# Mutating a minibinder against Csm2

The target is the CRISPR system Cms protein Csm2 from Candidatus Bipolaricaulota.

Target sequence: MQRYGQRGQRQTPSLVSDQEIEQIIAGDANKLVEVAERLGQDFAKDGQGVKKLSTSQIRNVFGEVKRLQMKGQFDQQAARELILLKPKLAYQAGRHDETKVPQLAEVLSNAIDRVGSDQRRFEHFVDFFEAILAYHRKHGGK

Starting binder sequence: SRARERALMGRQLEIAGALLLRFKRARRALGDDSEEMERLEERLMALVDELNSMFKNPNTDYEDYSRKFEEFVAAFNDAMERLLAAQ

In silico complex, binder last:
């Protein structure tokens, strides 16, 4: 099986492509804003048989990301800790499958894969995550 | 090493989350709201919650974690088999 829990876009079409995620993590600020607003707006609404995103299920992951950012340098240990957020995202996706949490978790997990140990890519990832949550709140989410 | 063990436990939790998602989506797609499937789903959720809790504990023993993960995989395989057989 290629991926557990996801295959071939059967029920929930992807709102963002892998190429768009790569552009964002590589530093394309215009793409970051465009995609973050698209995702934030969609996540603030019920749709496709699932409930809108409640950020309470992802807030712990966001807090960990902010803690890594506050360390000031994105060293090898910080990079390993970032990768270890992917299991936590997968857990949240499984636990909250009737919401848009799985969609957010997939986007963030794919973005994490593109950070590696590069500090600038980590900064772009943080900006992207923050922007998604900001646009979600702007469109009435909570 | 401990870092390697943490990476392996993380992979197991990632797999467990993905399999739980797969089961819940399959159940929804097939429309099986039976009491049996609800009980099986509740068991899968409890096992994944335990794996998550153990993962958060930096002192969790890898062999204990792997045994719990194997318990989850066995429960998942049984639940999926029963779900598909009921069709």
């Amino acid at each position: 099986m290629q991926r557990y829990g996801q295959r071939g876009q059967r029920q929930t079409p992807s709102l963002v492509s892998d190429q768009e995620i790569e552009q964002i993590i590589a530093g394309d600020a215009n793409k970051l804003v465009e995609v973050a607003e698209r995702l934030g707006q969609d996540f603030a609404k019920d749709g496709q048989g699932v409930k809108k995103l409640s950020t309470s299920q992802i807030r712990n992951v966001f807090g960990e990301v902010k803690r890594l950012q506050m360390k000031g340098q994105f060293d090898q240990q910080a990079a390993r800790e970032l990768i270890l957020l992917k299991p936590k995202l997968a857990y949240q996706a499984g636990r909250h499958d009737e919401t848009k949490v799985p969609q957010l978790a997939e986007v963030l997990s794919n973005a994490i894969d593109r950070v590696g140990s590069d500090q600038r890519r980590f900064e772009h990832f943080v900006d992207f995550f923050e922007a998604i949550l900001a646009y979600h709140r702007k469109h009435g989410g909570k | 090493s401990r870092a390697r063990e943490r990476a392996l436990m993380g992979r197991q939790l990632e797999i467990a989350g993905a399999l739980l998602l797969r089961f819940k989506r399959a159940r929804r797609a097939l429309g099986d709201d039976s009491e049996e499937m609800e009980r099986l789903e509740e068991r899968l959720m409890a096992l994944v919650d335990e794996l998550n809790s153990m993962f958060k504990n930096p002192n969790t023993d890898y062999e204990d974690y792997s045994r719990k993960f194997e318990e989850f995989v066995a429960a998942f395989n049984d639940a999926m088999e029963r779900l598909l057989a009921a069709q």

All structures and binding outcomes here come from computation, not measurement.

Round 1. Problem: Is a binder with R to Q at position 25 and L to H at position 40 expected to keep, gain or lose binding? Solution: It is likely to gain binding, and becomes the parent sequence. Binder position 25 trades a glancing contact with target P102 for one with target R10, while position 40 has no lasting contact either way. The contacts do not explain the gain.

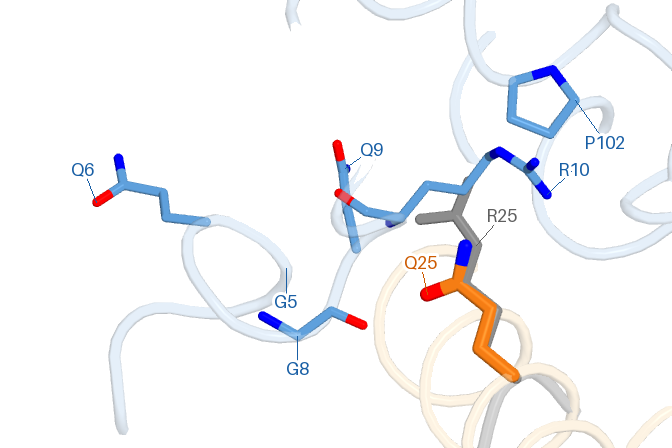
R to Q at position 25 with target R10 and P102, showing the old side chain in gray, the new in orange and target residues in blue. The close-ups each come from a single predicted structure, whose polar contacts are dashed; the description keeps to bonds found in a majority of the models.

Round 2. Problem: Do E to R at position 14 and N to I at position 52 make a weaker or stronger partner? Solution: Much weaker, the prediction suggests. In the parent sequence, E14 rests against target K86 and A90, and N52 against target Y91. The variant cannot be placed reliably. Arginine may repel target K86, but either mutation could be responsible.

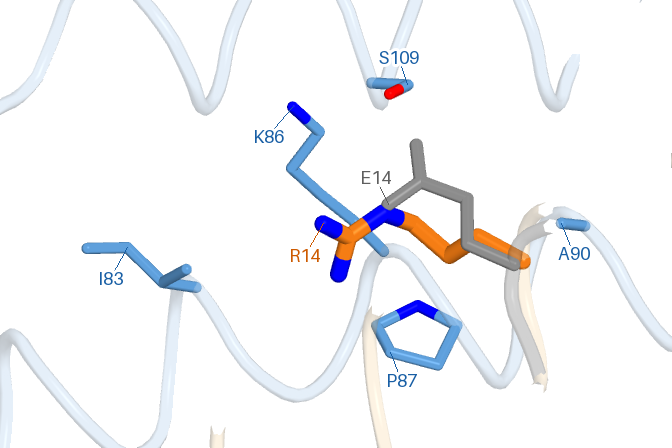
E to R at position 14, overlaid on the parent pose, with target K86, P87 and A90.

Round 3. Problem: What is the expected outcome of G to Y at position 10 and N to D at position 52? Solution: Binding is likely to be greatly impaired, and no dependable pose emerges. Binder G10 grazes target P87, where a tyrosine ring may not fit. Aspartate at binder position 52 may also pay a cost for shedding water beside target Y91.

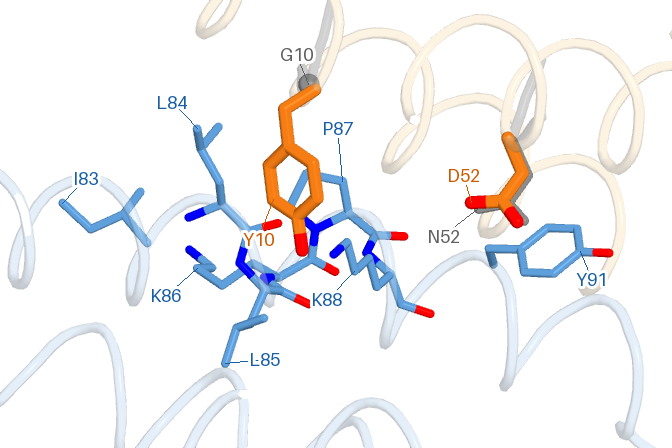
G to Y at position 10 and N to D at position 52, overlaid on the parent pose, with target P87, K88 and Y91.

Round 4. Problem: Do G to A at position 17 and R to L at position 22 tend to improve or spoil binding? Solution: They are predicted to spoil it badly. Binder G17 skims target A90, Y91 and G94. Alanine presses against A90, the pose shifts, and binder L21 loses target P102. Since position 22 makes no steady contact, crowding by the added methyl group is a plausible cause.

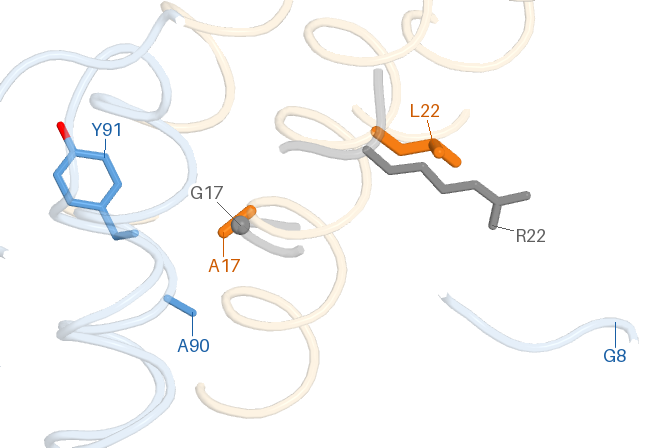
G to A at position 17 and R to L at position 22, with target G8, A90 and Y91.

Round 5. Problem: With E to G at position 14, R to M at position 28 and V to A at position 73, should the design keep, gain or lose binding? Solution: It is likely to lose a great deal. Binder G14 no longer reaches target K86, binder M28 gives up the salt bridge to target D97, and the pose shifts. Position 73 lies off the interface, so the lost charges are the likelier causes.

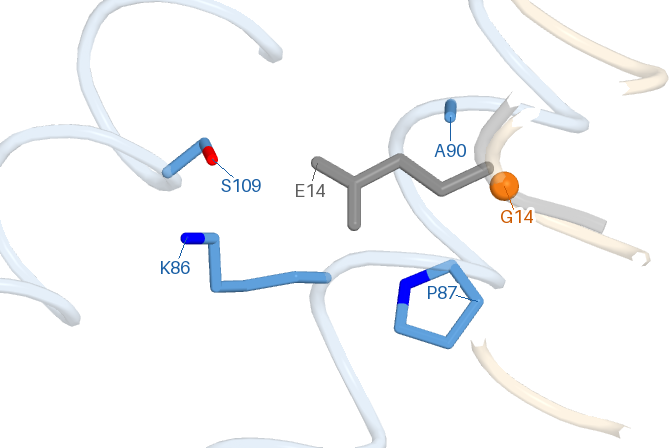
E to G at position 14, with target K86, P87 and A90.

Round 6. Problem: Is the variant with R to V at position 6 and N to F at position 52 a weaker or stronger partner? Solution: Stronger, by prediction, and both mutations join the parent sequence. Binder V6 settles against target L84, which arginine only brushed. On the binder's second helix, F52 keeps target Y91 and adds K88. Both mutations may bury more nonpolar surface, though their effects cannot be separated.

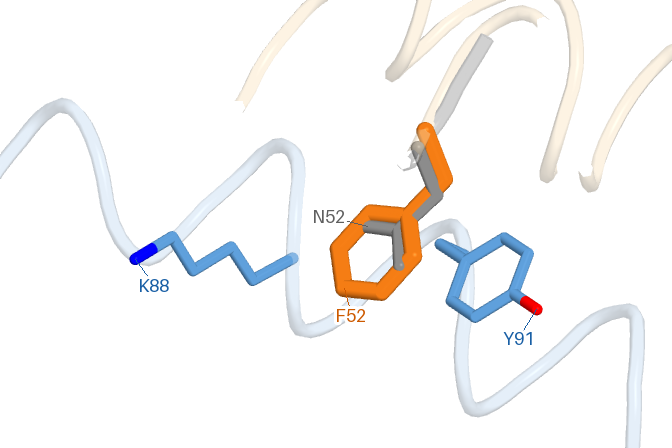
N to F at position 52, with target K88 and Y91.

Round 7. Problem: How should E to R at position 14 with M to K at position 45 compare with the parent sequence? Solution: Binding is likely to be severely impaired. Binder R14 lies near target K86, and binder K45 near target R95, which methionine formerly lay against. Binder L13 gains target Y91, but binder L21 loses target P102. Repulsion between positive charges probably underlies the result.

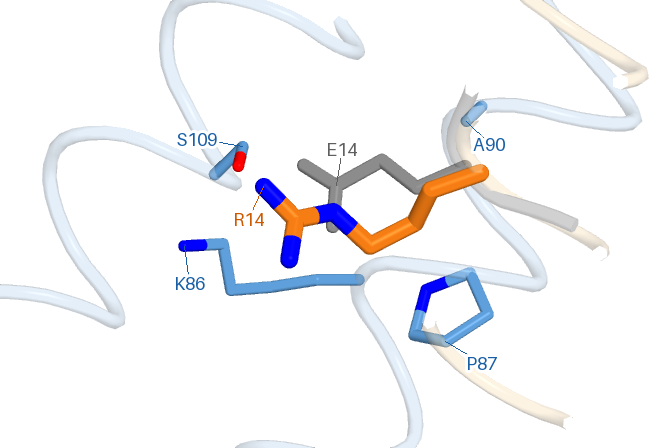
E to R at position 14, with target K86, P87 and A90.

Round 8. Problem: Do A to K at position 18, A to L at position 26 and M to D at position 45 improve or spoil binding? Solution: They are predicted to improve it, and all three enter the parent sequence. Binder D45 adds a salt bridge to target R95, L26 reaches target Y4, and K18 grazes target A90. Binder K24 loses its hydrogen bond to the backbone of target R95 and sits near that residue's charge. Together with round 7, this suggests that R95 favors an acidic neighbor, although neither round isolates position 45.

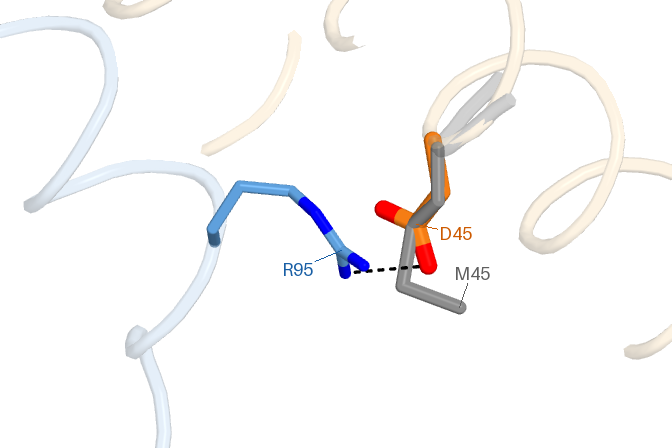
M to D at position 45, with target R95.

Round 9. Problem: Is binding kept, gained or lost with K to M at position 24, D to E at position 45 and F to W at position 52? Solution: A large loss is expected. The binder adopts a different pose, with W52 against target E64, E81, L84 and L85. The salt bridges from binder position 24 to target D97 and from position 45 to target R95 disappear. New contacts, even a hydrogen bond from W52 to target E64, apparently cannot compensate.

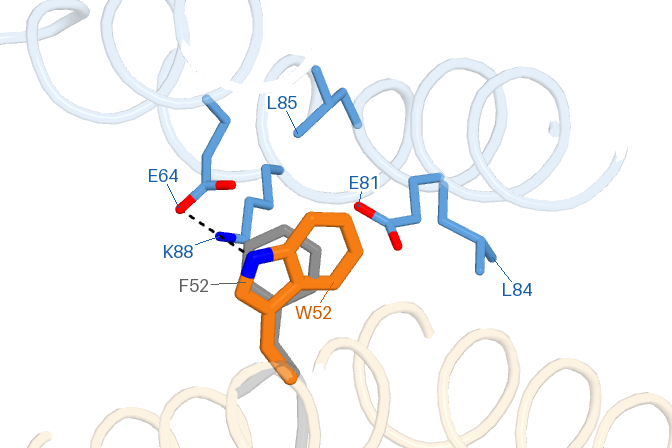
F to W at position 52, with the old binder overlaid on the new pose beside target E64, E81, L84 and L85.

Round 10. Problem: Do E to D at position 14 and D to Y at position 49 give a weaker or stronger partner? Solution: Far weaker, as modelled. The shorter binder D14 retains target P87 but loses K86 and A90. Binder Y49 still meets target R95, but forfeits the salt bridge to it and the hydrogen bond to target Y91. Reach may matter at the first site and charge at the second.

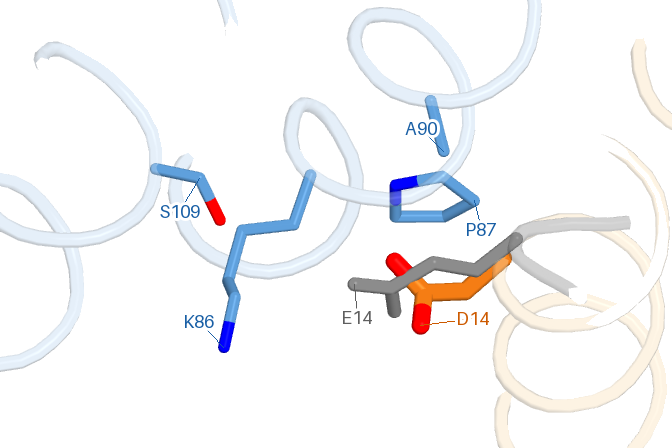
E to D at position 14, with target K86, P87 and A90.

Round 11. Problem: What outcome is expected from L to A at position 21 and L to Y at position 84? Solution: Binding is likely to be heavily impaired. Binder L21 spans target A93, D97 and P102, whereas alanine reaches only D97. Binder position 84, on the third helix, has no regular target contact, so lost packing at position 21 is the simpler explanation.

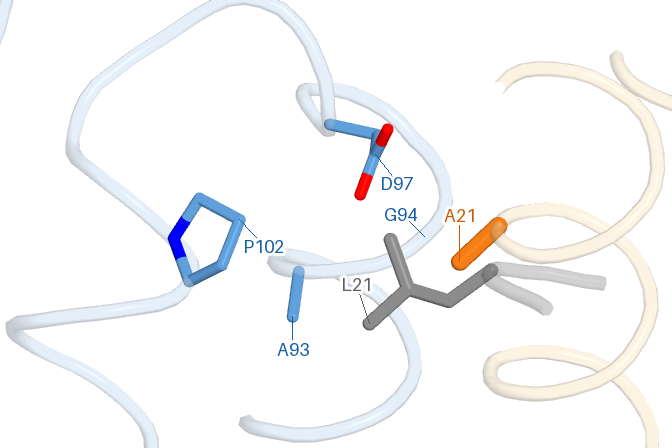
L to A at position 21, with target A93, D97 and P102.

Round 12. Problem: Do L to N at position 21 and M to V at position 80 tend to improve or spoil binding? Solution: They spoil predicted binding severely. Binder N21 only skims the patch that leucine covered, and the pose shifts, while position 80 stays off the interface. Asparagine is close to leucine in size but polar, which probably suits target A93 and P102 poorly.

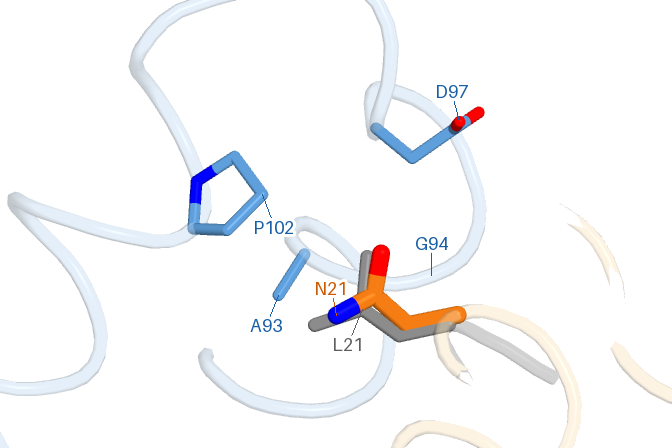
L to N at position 21, with target A93, G94, D97 and P102.

Round 13. Problem: Should a variant with V to T at position 6 and V to A at position 48 keep, gain or lose binding? Solution: It is likely to keep it, and the parent sequence stays unchanged. Binder T6 still meets target L84, and binder A48 still meets target Y91. That tyrosine also gains packing from binder L13 and loses it from binder D49. Both mutated sites seem to tolerate modest changes that preserve their contacts.

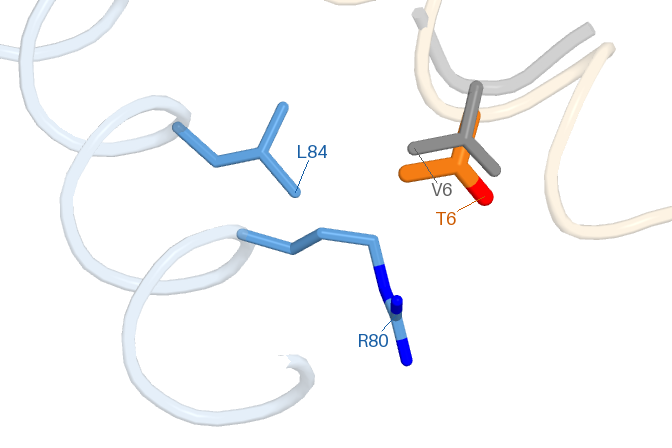
V to T at position 6, with target R80 and L84.

Round 14. Problem: Is the binder weaker or stronger with L to I at position 21 and F to D at position 55? Solution: Much weaker, by prediction. Isoleucine keeps leucine's partners. Binder F55, however, lies against target P87 and K88, whereas aspartate scarcely reaches K88, and binder V6 loses target L84. Removing the ring looks like the main cost, though isoleucine's shape may contribute.

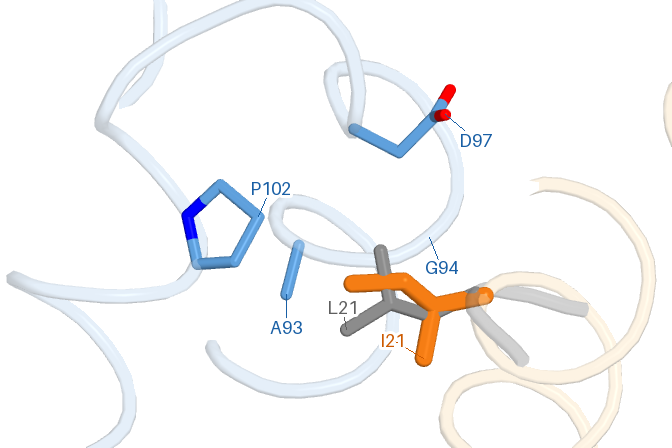
L to I at position 21, with target A93, D97 and P102.

Round 15. Problem: Relative to the parent sequence, what follows from L to Q at position 21, F to Q at position 52 and L to M at position 84? Solution: Binding is likely to be greatly impaired. The variant has no trustworthy placement, so its contacts cannot be read. Polar glutamines may fail to replace binder L21 against target A93 and P102, and binder F52 against target K88 and Y91.

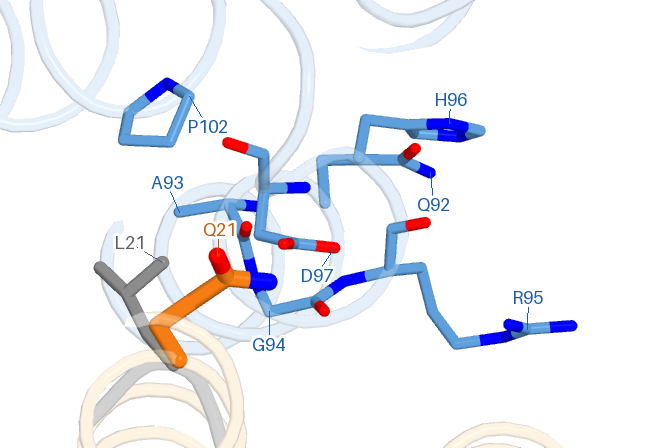
L to Q at position 21, overlaid on the parent pose, with target A93, D97 and P102.

Round 16. Problem: Do L to R at position 21 and L to V at position 84 improve or spoil binding? Solution: They are expected to spoil it. Binder R21 keeps leucine's partners and adds target G94, while V84 stays off the interface. Binder K24 regains its hydrogen bond to the backbone of target R95 but loses its salt bridge to target D97. Arginine's long hydrocarbon stem may partly mimic leucine, making this loss milder than those involving alanine or asparagine.

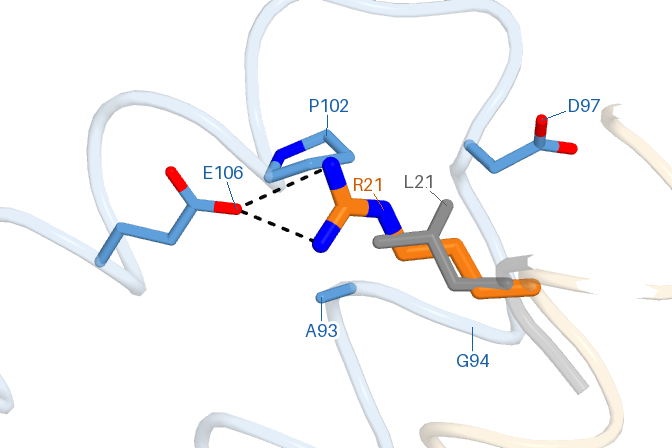
L to R at position 21, with target A93, G94, D97 and P102.

Round 17. Problem: Is binding kept, gained or lost with L to V at position 20, F to Y at position 23 and R to S at position 28? Solution: A loss is expected. Binder V20 still lies against target G94, and position 23 has no stable contact before or after. Binder S28 drops the salt bridge to target D97, the most evident suspect and an echo of round 5.

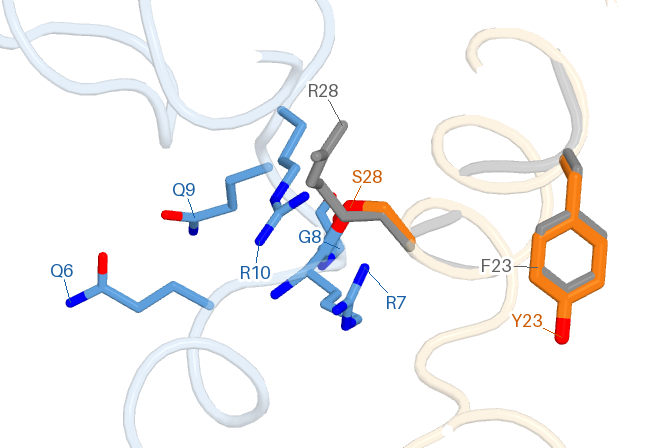
R to S at position 28 and F to Y at position 23, with the old binder overlaid on the new pose beside target Q6 through R10.

Round 18. Problem: Do K to Q at position 24 and L to E at position 26 make a weaker or stronger partner? Solution: Far weaker, the prediction suggests. Binder Q24 replaces the salt bridge to target D97 with a hydrogen bond, and binder E26 leaves target Y4, merely brushing Q9. The pose shifts, bringing binder E41 near the like-charged target D97 and loosening binder D45 and D49 from target R95. Lost charge pairing and lost nonpolar contact may both contribute.

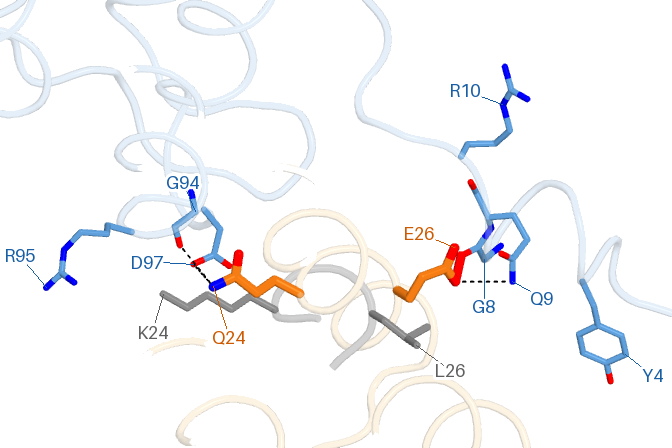
K to Q at position 24 and L to E at position 26, with target Y4, Q9, G94 and D97.

The best design is the parent sequence established in round 8. It combines the mutations of rounds 1, 6 and 8, has a confidently modelled interface, and is predicted to bind far better than the start.

Final binder sequence: SRAREVALMGRQLEIAGKLLLRFKQLRRALGDDSEEMERHEERLDALVDELFSMFKNPNTDYEDYSRKFEEFVAAFNDAMERLLAAQ

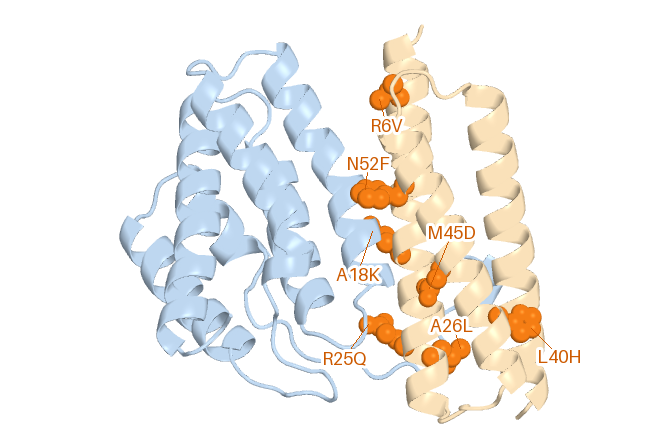
The final complex, with the target in pale blue, the binder in pale orange and side chains that differ from the start as orange spheres.

The predictions favor a binder whose first two helices complement the target's charges. Basic K24 and R28 pair with target D97, acidic D45 and D49 pair with target R95, and D49 also hydrogen bonds to target Y91. Glutamate at binder position 14 reaches target K86, P87 and A90.

They also favor nonpolar packing: binder L21 against target A93 and P102, and binder F52 and F55 along target P87, K88 and Y91. Binder L13, L20 and L26 add contacts with target P87, G94 and Y4, respectively, while binder positions 6 and 48 allow some latitude.

The changes to avoid appear to be positive charge at binder positions 14 and 45, loss of the salt bridges, small or polar replacements for L21, F52 or F55, and added bulk at G10 or G17. Because every round combines mutations, each of these preferences remains an inference.